# Side-chain replacements in an antibody Fv against a Bacilli RNA-binding protein

The target, an RNA-binding protein from Bacilli or possibly one domain of it: MKTHYLKIAPIFYRDVVSGKKKFEIRVNDRNFLEGDHLILHEYENGEYTGNEVEVLVTYIPDFPLPDDYVVMGIELYKEESQ

The starting Fv: VH: QVQLQESGPGLVAPSQSLSITCTVSGFPIFLRTINWVRQPPGKGLEWLGMIAYGEMTRYNSALKSRLSISKDNSKSQVFLKMNSLHTDDTARYYCARQYAFTFAYWGQGTTVTVSS VL: DIVLTQSPASLSASVGETVTITCRASGNIDNEVAWYQQKQGKSPQLLVYYASRLSDGVPSRFSGSGSGTQYSLKINSLQPDDFGSYYCQHSYSYGTFGGGTKLEIK

The two are predicted to dock like this:
Amino acid sequence: MKTHYLKIAPIFYRDVVSGKKKFEIRVNDRNFLEGDHLILHEYENGEYTGNEVEVLVTYIPDFPLPDDYVVMGIELYKEESQ
Amino acid sequence: QVQLQESGPGLVAPSQSLSITCTVSGFPIFLRTINWVRQPPGKGLEWLGMIAYGEMTRYNSALKSRLSISKDNSKSQVFLKMNSLHTDDTARYYCARQYAFTFAYWGQGTTVTVSS
Amino acid sequence: DIVLTQSPASLSASVGETVTITCRASGNIDNEVAWYQQKQGKSPQLLVYYASRLSDGVPSRFSGSGSGTQYSLKINSLQPDDFGSYYCQHSYSYGTFGGGTKLEIK
Repeated sequence: MKTHYLKIAPIFYRDVVSGKKKFEIRVNDRNFLEGDHLILHEYENGEYTGNEVEVLVTYIPDFPLPDDYVVMGIELYKEESQ
Repeated sequence: QVQLQESGPGLVAPSQSLSITCTVSGFPIFLRTINWVRQPPGKGLEWLGMIAYGEMTRYNSALKSRLSISKDNSKSQVFLKMNSLHTDDTARYYCARQYAFTFAYWGQGTTVTVSS
Repeated sequence: DIVLTQSPASLSASVGETVTITCRASGNIDNEVAWYQQKQGKSPQLLVYYASRLSDGVPSRFSGSGSGTQYSLKINSLQPDDFGSYYCQHSYSYGTFGGGTKLEIK
């Protein structure tokens, strides 16, 4: 189980945190696997905004896409506090 | 399990500087945004600033000239420094970890009194 | 910068009553609103995010609503444990907080 950190544009960041966007499409340059975590860092105009969200990769279809793209089903992940 | 804990000086004289340390556990801080919030006695919450991925910082515009936030990833610590203290800076100071667009994880806070 | 105006500043109510706290934004904030509860001497705790979604472990008698510039937190059937202060926040940029509402139980 790996944690990957990726950039995300503000409009898509908002859609992920709102629950509207339940997937990510990326070039599979990192060997993404089901059960991996993504930390999506909002990035705008060449800099990080400070907004971030963690998601769990719940499903990767066994369906080949052009140019080594992968579709990943995601859900918001919130760590336990003590 | 995500935990944050602030430690600070307790009592500081006016015109001096304040340094507060937020020590965290349960997550690597280089991946996360840590915010500082203060609360004067009997008053509301005031956001001070944050440090994010890439060590990007942002500050409350009213306080920006006096604030500095930094971190040491190897020690899992975030530092708040505030210069030129006034008695109005007396408050409980919190660090909080951002989750999405909320502050879901808070430290206990540490009280700082600015008094001569 | 977005300014949040929270009302009322203080409120007294009896156990079993229903109360509503409001948060008005100076511009549209697209449901990017959180509500926090702070009991005396304790750190704030997240109750509601994205205007209407309950944080884990929050009783269903709490509910958030609103859109655009007007948002509300409603507490049904007040319990003794509900007294304290409540804050709204526009968390998308700069962590802007409302001024707070102190809820006192009669």

The prefixes H: and L: mark the antibody's heavy and light chains, each numbered sequentially. Unprefixed residues belong to the target. All structures and outcomes were computed predictions, not laboratory measurements.

The site spanned a strand surface (Y5, I39, H41, E52, E54), the loop from E47 to N51, a helical patch (Y13, R14, V17, S18) and the C-terminal tail. The heavy chain met the strands, loop and tail, while the light chain lay mainly against the helical patch. Each variant was built on the best design so far, the baseline, and compared with it.

## H:31 L to V, H:50 M to E, H:53 Y to F

Replacing L with V at position H:31, M with E at H:50 and Y with F at H:53 had a negative predicted effect. H:L31 had rested against Y5 and I39, H:M50 against G50, and H:Y53 against Y5, H41 and Y48. The variant could not be placed reliably, so its contacts offered no explanation.

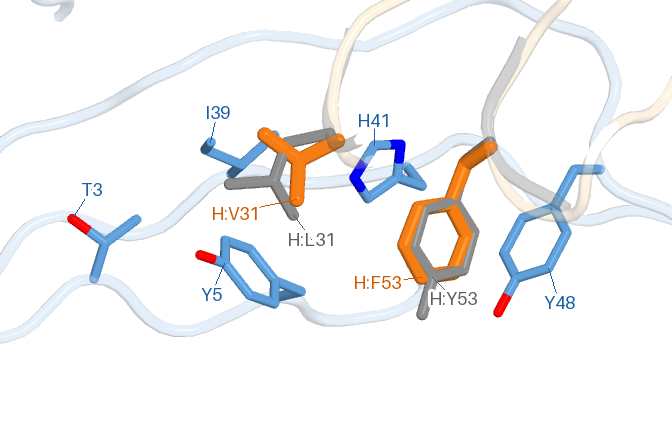
L to V at H:31 and Y to F at H:53 near Y5, I39, H41 and Y48, with old side chains gray, new ones orange and target residues blue. Only one of the repeated predictions is pictured each time, with dashes for its possible hydrogen bonds; the text goes by what most predictions agree on, which may be fewer bonds.

## L:50 Y to V, L:92 Y to F

Y to V at position L:50 with Y to F at L:92 was predicted to be neutral. L:V50 gave up packing against S18 and only grazed V17. L:F92 still met R14 but, lacking a hydroxyl, lost the hydrogen bond to E42, which therefore seemed dispensable. The baseline stayed unchanged.

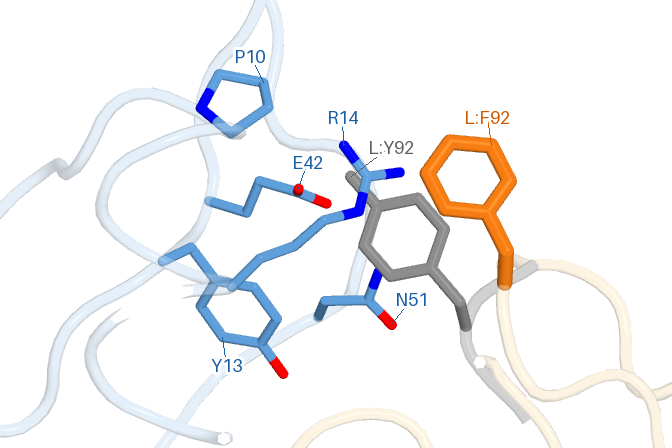
Y to F at L:92, with Y13, R14 and E42.

## H:31 L to E

Computed binding went up sharply with L to E at position H:31. Glutamate preserved leucine's packing against Y5 and I39 and added hydrogen bonds to Y5 and, through its backbone, to H41, although H:Q3 left Q82. Its methylene groups probably covered the nonpolar surface while its carboxylate accepted a bond from the tyrosine hydroxyl. This variant became the baseline.

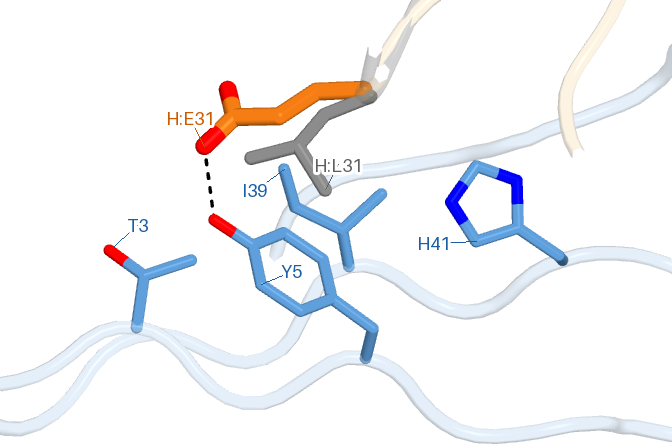
L to E at H:31, with Y5, I39 and H41.

## H:30 F to I, H:53 Y to F, H:105 Y to L

Together, F to I at position H:30, Y to F at H:53 and Y to L at H:105 were predicted to be deleterious. H:F53 kept the tyrosine's partners, but H:I30 scarcely reached Y5. H:L105 lost the packing against E79 and S81 and the hydrogen bond to the E79 backbone, and H:V2 also released the tail. A loosened tail was a plausible cause.

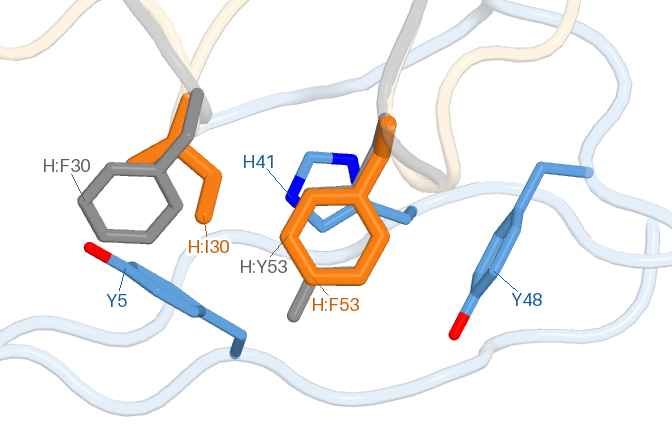
Y to F at H:53 and F to I at H:30, with Y5, H41 and Y48.

## H:30 F to Y, H:32 R to T

The predicted effect of F to Y at position H:30 and R to T at H:32 was strongly negative. H:F30 had touched Y5, and H:R32 had formed salt bridges with E52, E54 and E79. No dependable arrangement emerged for the variant. A short, neutral threonine could not supply those bridges, but its share of the loss was not isolated.

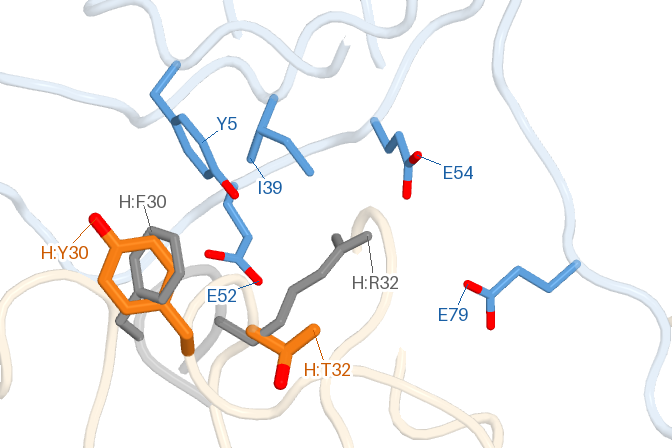
R to T at H:32 and F to Y at H:30, with Y5, E52, E54 and E79.

## H:31 E to I, H:53 Y to V, L:55 S to Y

Computed binding went down with E to I at position H:31, Y to V at H:53 and S to Y at L:55. H:I31 retained the packing but could not hydrogen-bond to Y5, and H:V53 no longer reached that ring. L:Y55 lay against K78 where serine had made a hydrogen bond, and H:R32 lost its bridge to E79. Added packing apparently failed to repay the lost polar interactions.

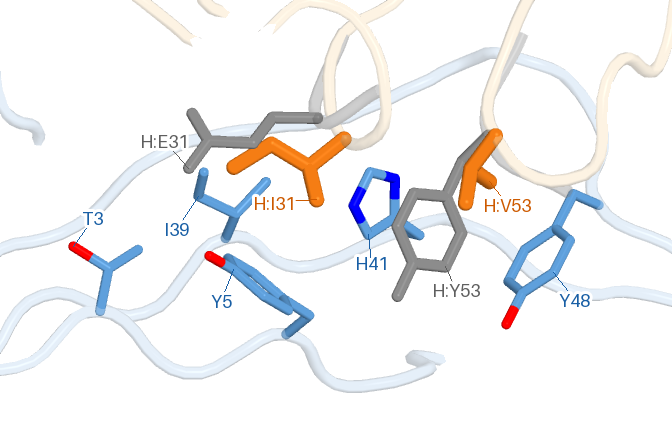
E to I at H:31 and Y to V at H:53, with Y5, I39, H41 and Y48.

## H:54 G to E, L:50 Y to F

G to E at position H:54 with Y to F at L:50 was predicted to be beneficial. H:E54 settled against Y48, which glycine had hardly reached, and L:F50 covered V17 as well as S18. Either gain in packing might have outweighed the loss of the H:A100 backbone hydrogen bond to Y13. Both replacements were carried forward.

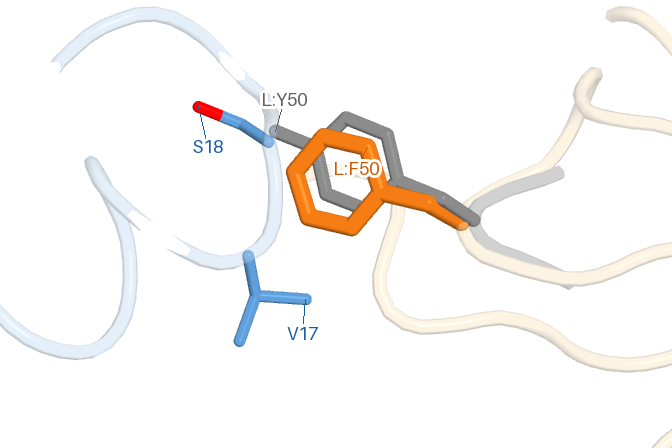
Y to F at L:50, with V17 and S18.

## H:32 R to Y, L:32 E to Y

R to Y at position H:32 and E to Y at L:32 had a negative predicted effect. H:Y32 touched I39 and E52 and hydrogen-bonded to E54, but the arginine's salt bridges were gone. L:Y32 stayed against R14 without the former charge pairing. A neutral ring was probably a poor substitute for arginine among the clustered glutamates.

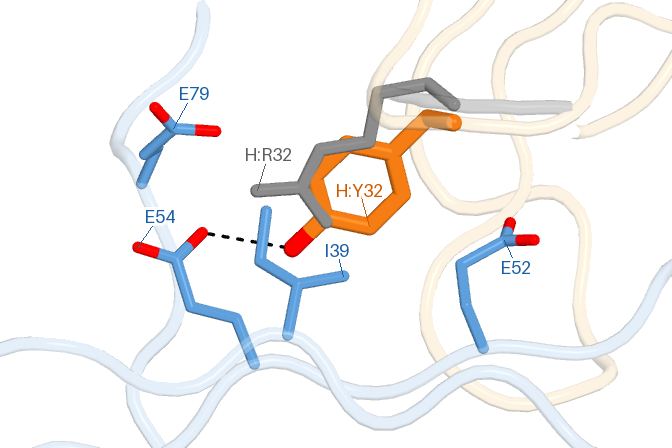
R to Y at H:32, with I39, E52, E54 and E79.

## H:101 F to S, L:30 D to Y, L:32 E to Y

With F to S at position H:101, D to Y at L:30 and E to Y at L:32, computed binding went up. H:S101 exchanged packing against Y13 and V17 for side-chain hydrogen bonds to Y13 and N51. L:Y30 reached R14, whereas aspartate had lacked a stable partner. L:Y32 gave up the R14 salt bridge but lay against Y13, R14 and E42 and hydrogen-bonded to E42, taking over contacts that L:Y92 lost.

L:Y32 had also appeared in the preceding variant, so context mattered: perhaps the smaller H:S101 made room for its ring. All three replacements entered the baseline.

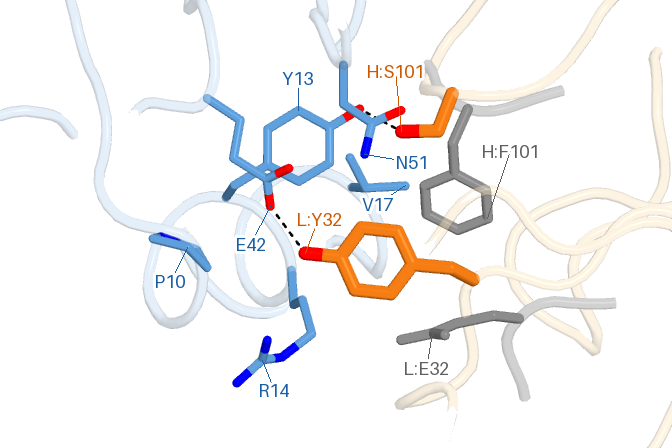
F to S at H:101 and E to Y at L:32, with Y13, R14, E42 and N51.

## H:32 R to G, H:100 A to D

R to G at position H:32 with A to D at H:100 was predicted to be highly deleterious. Glycine removed the bridges to E52, E54 and E79. H:D100 lost alanine's contact with V17 and brought a carboxylate near E52. Both changes probably worsened the charge match with this acidic surface.

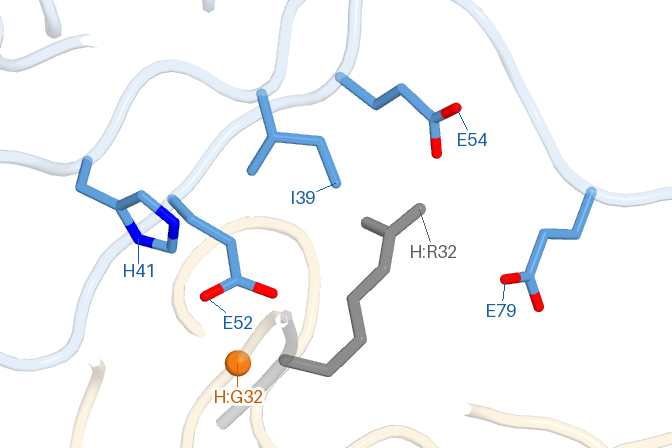
R to G at H:32, with I39, E52, E54 and E79.

## H:50 M to F, H:104 A to P

Computed binding was essentially unchanged by M to F at position H:50 and A to P at H:104. H:F50 covered G50 as methionine had. H:P104 met K78 more fully than alanine, while L:S55 lost its hydrogen bond to that lysine. Gains and losses may have cancelled, and neither replacement was kept.

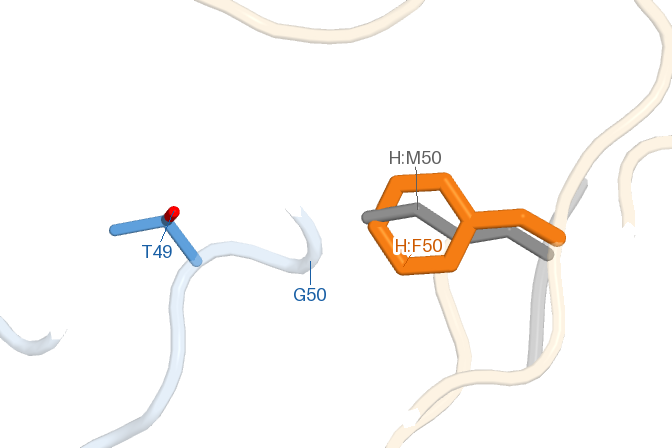
M to F at H:50, with T49 and G50.

## H:101 S to N, L:32 Y to R, L:56 D to G

A strongly negative predicted effect followed S to N at position H:101, Y to R at L:32 and D to G at L:56. H:N101 still hydrogen-bonded to Y13 and N51, and L:G56 lost only a marginal contact with K78. L:R32, however, abandoned Y13 and E42 and merely brushed P10 and R14. Loss of the ring and repulsion from R14 were the likeliest causes.

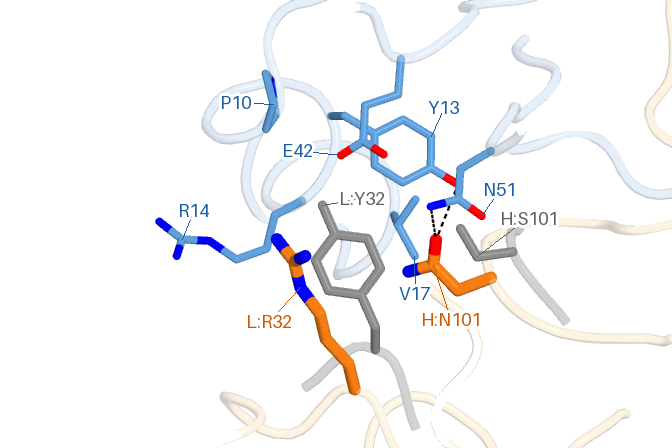
Y to R at L:32 and S to N at H:101, with Y13, R14, E42 and N51.

## H:31 E to I, H:56 M to S, L:95 G to I

E to I at position H:31, M to S at H:56 and G to I at L:95 were jointly predicted to be deleterious. H:I31 kept its packing but lost the hydrogen bonds to Y5 and H41, and H:S56 fell short of T49. Neither residue at L:95 engaged the target steadily. The result again suggested that packing alone was insufficient at H:31.

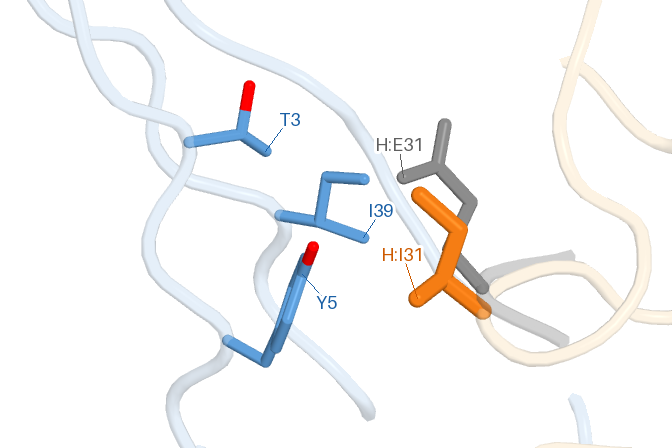
E to I at H:31, with T3, Y5 and I39.

## H:97 R to W

On its own, R to W at position H:97 sent computed binding down steeply. The salt bridge to E79 gave way to a glancing contact, and backbone hydrogen bonds from H:V2 to E80 and H:E31 to H41 disappeared. The bulky indole probably disturbed its neighbors as well as removing a useful charge.

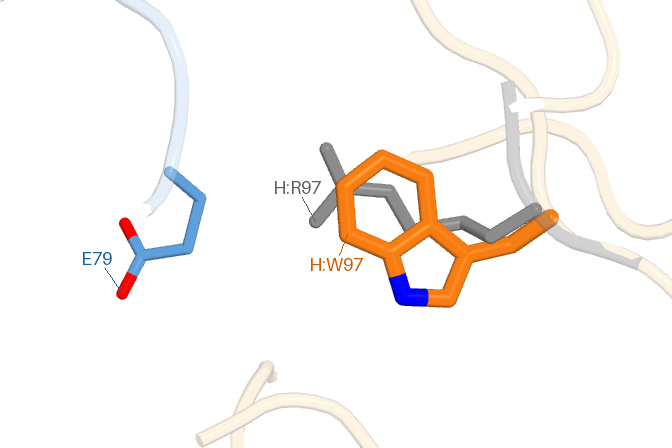
R to W at H:97, with E79.

## H:56 M to L

The predicted effect of M to L at position H:56 was neutral. Leucine maintained the contact with T49 and added Y48, while H:E31 lost its backbone bond to H41 and H:T33 its packing against G50. Either nonpolar side chain seemed adequate, and the baseline kept methionine.

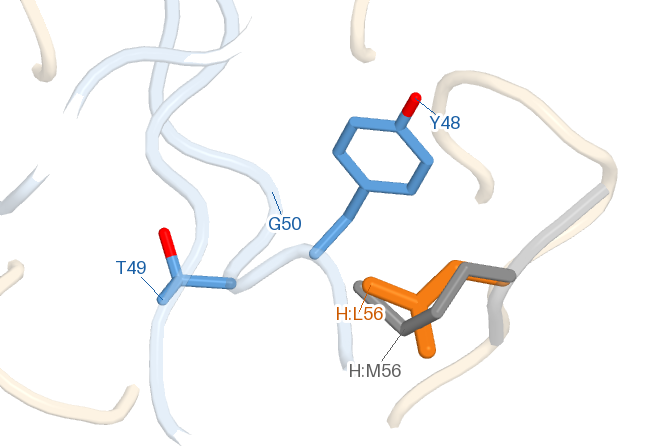
M to L at H:56, with Y48, T49 and G50.

## H:31 E to K, H:53 Y to M, H:100 A to Y

Computed binding went down greatly with E to K at position H:31, Y to M at H:53 and A to Y at H:100. H:K31 lost the Y5 hydrogen bond and the I39 contact, whereas H:M53 kept the tyrosine's partners. H:Y100 met V53 and L76 instead of V17 and gained a backbone bond to E52. Elsewhere, H:V2 left the tail and H:F30 left Y5. The charge reversal or the larger ring may have shifted the interface.

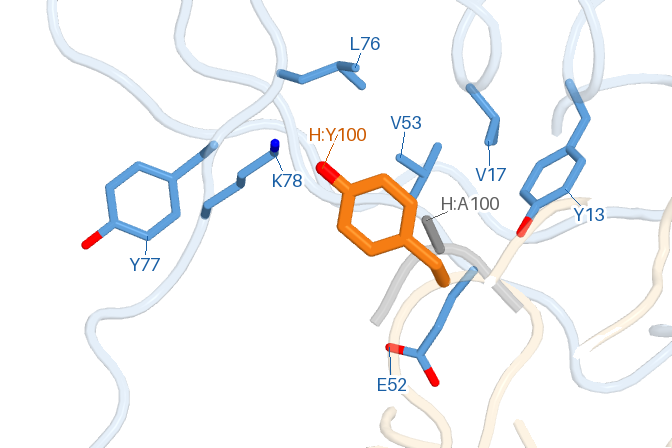
A to Y at H:100, with V17, E52, V53 and L76.

## The resulting design and the target's preferences

The best design overall: VH: QVQLQESGPGLVAPSQSLSITCTVSGFPIFERTINWVRQPPGKGLEWLGMIAYEEMTRYNSALKSRLSISKDNSKSQVFLKMNSLHTDDTARYYCARQYASTFAYWGQGTTVTVSS VL: DIVLTQSPASLSASVGETVTITCRASGNIYNYVAWYQQKQGKSPQLLVYFASRLSDGVPSRFSGSGSGTQYSLKINSLQPDDFGSYYCQHSYSYGTFGGGTKLEIK

It carried H:E31, H:E54, H:S101, L:Y30, L:Y32 and L:F50. Its predicted binding was far better than that of the starting Fv, and its interface was modelled with confidence.

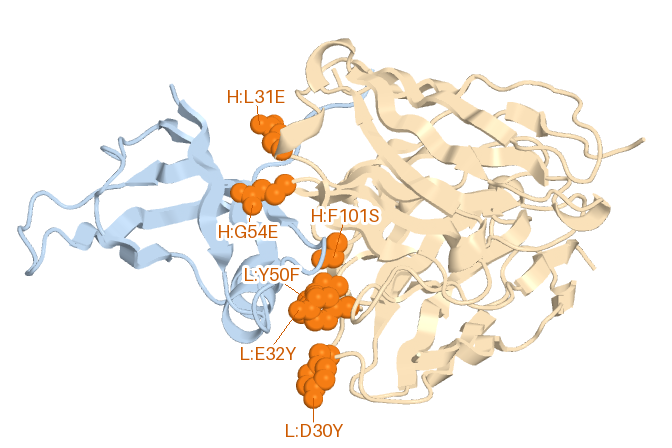
The whole final complex, with the target pale blue, the binder pale orange and side chains that differ from the start as orange spheres.

The predictions favored arginine at H:32, facing E52, E54 and E79, and at H:97, facing E79. At H:31 they favored glutamate, which both packed and hydrogen-bonded at Y5. Single replacements supported the choices at H:31 and H:97 directly.

The other preferences were inferred from combined replacements. Around the helical patch, the predictions favored aromatic rings at L:30, L:32 and L:50, a small polar residue at H:101 and alanine at H:100. Glutamate at H:54 suited Y48, and tyrosine at H:105 suited the tail. H:50 and H:56 each tolerated another nonpolar side chain.

The changes to avoid, by the same predictions, were removal of either arginine, a purely nonpolar or positive residue at H:31, an acidic or bulky one at H:100, and a positive charge at L:32 beside R14.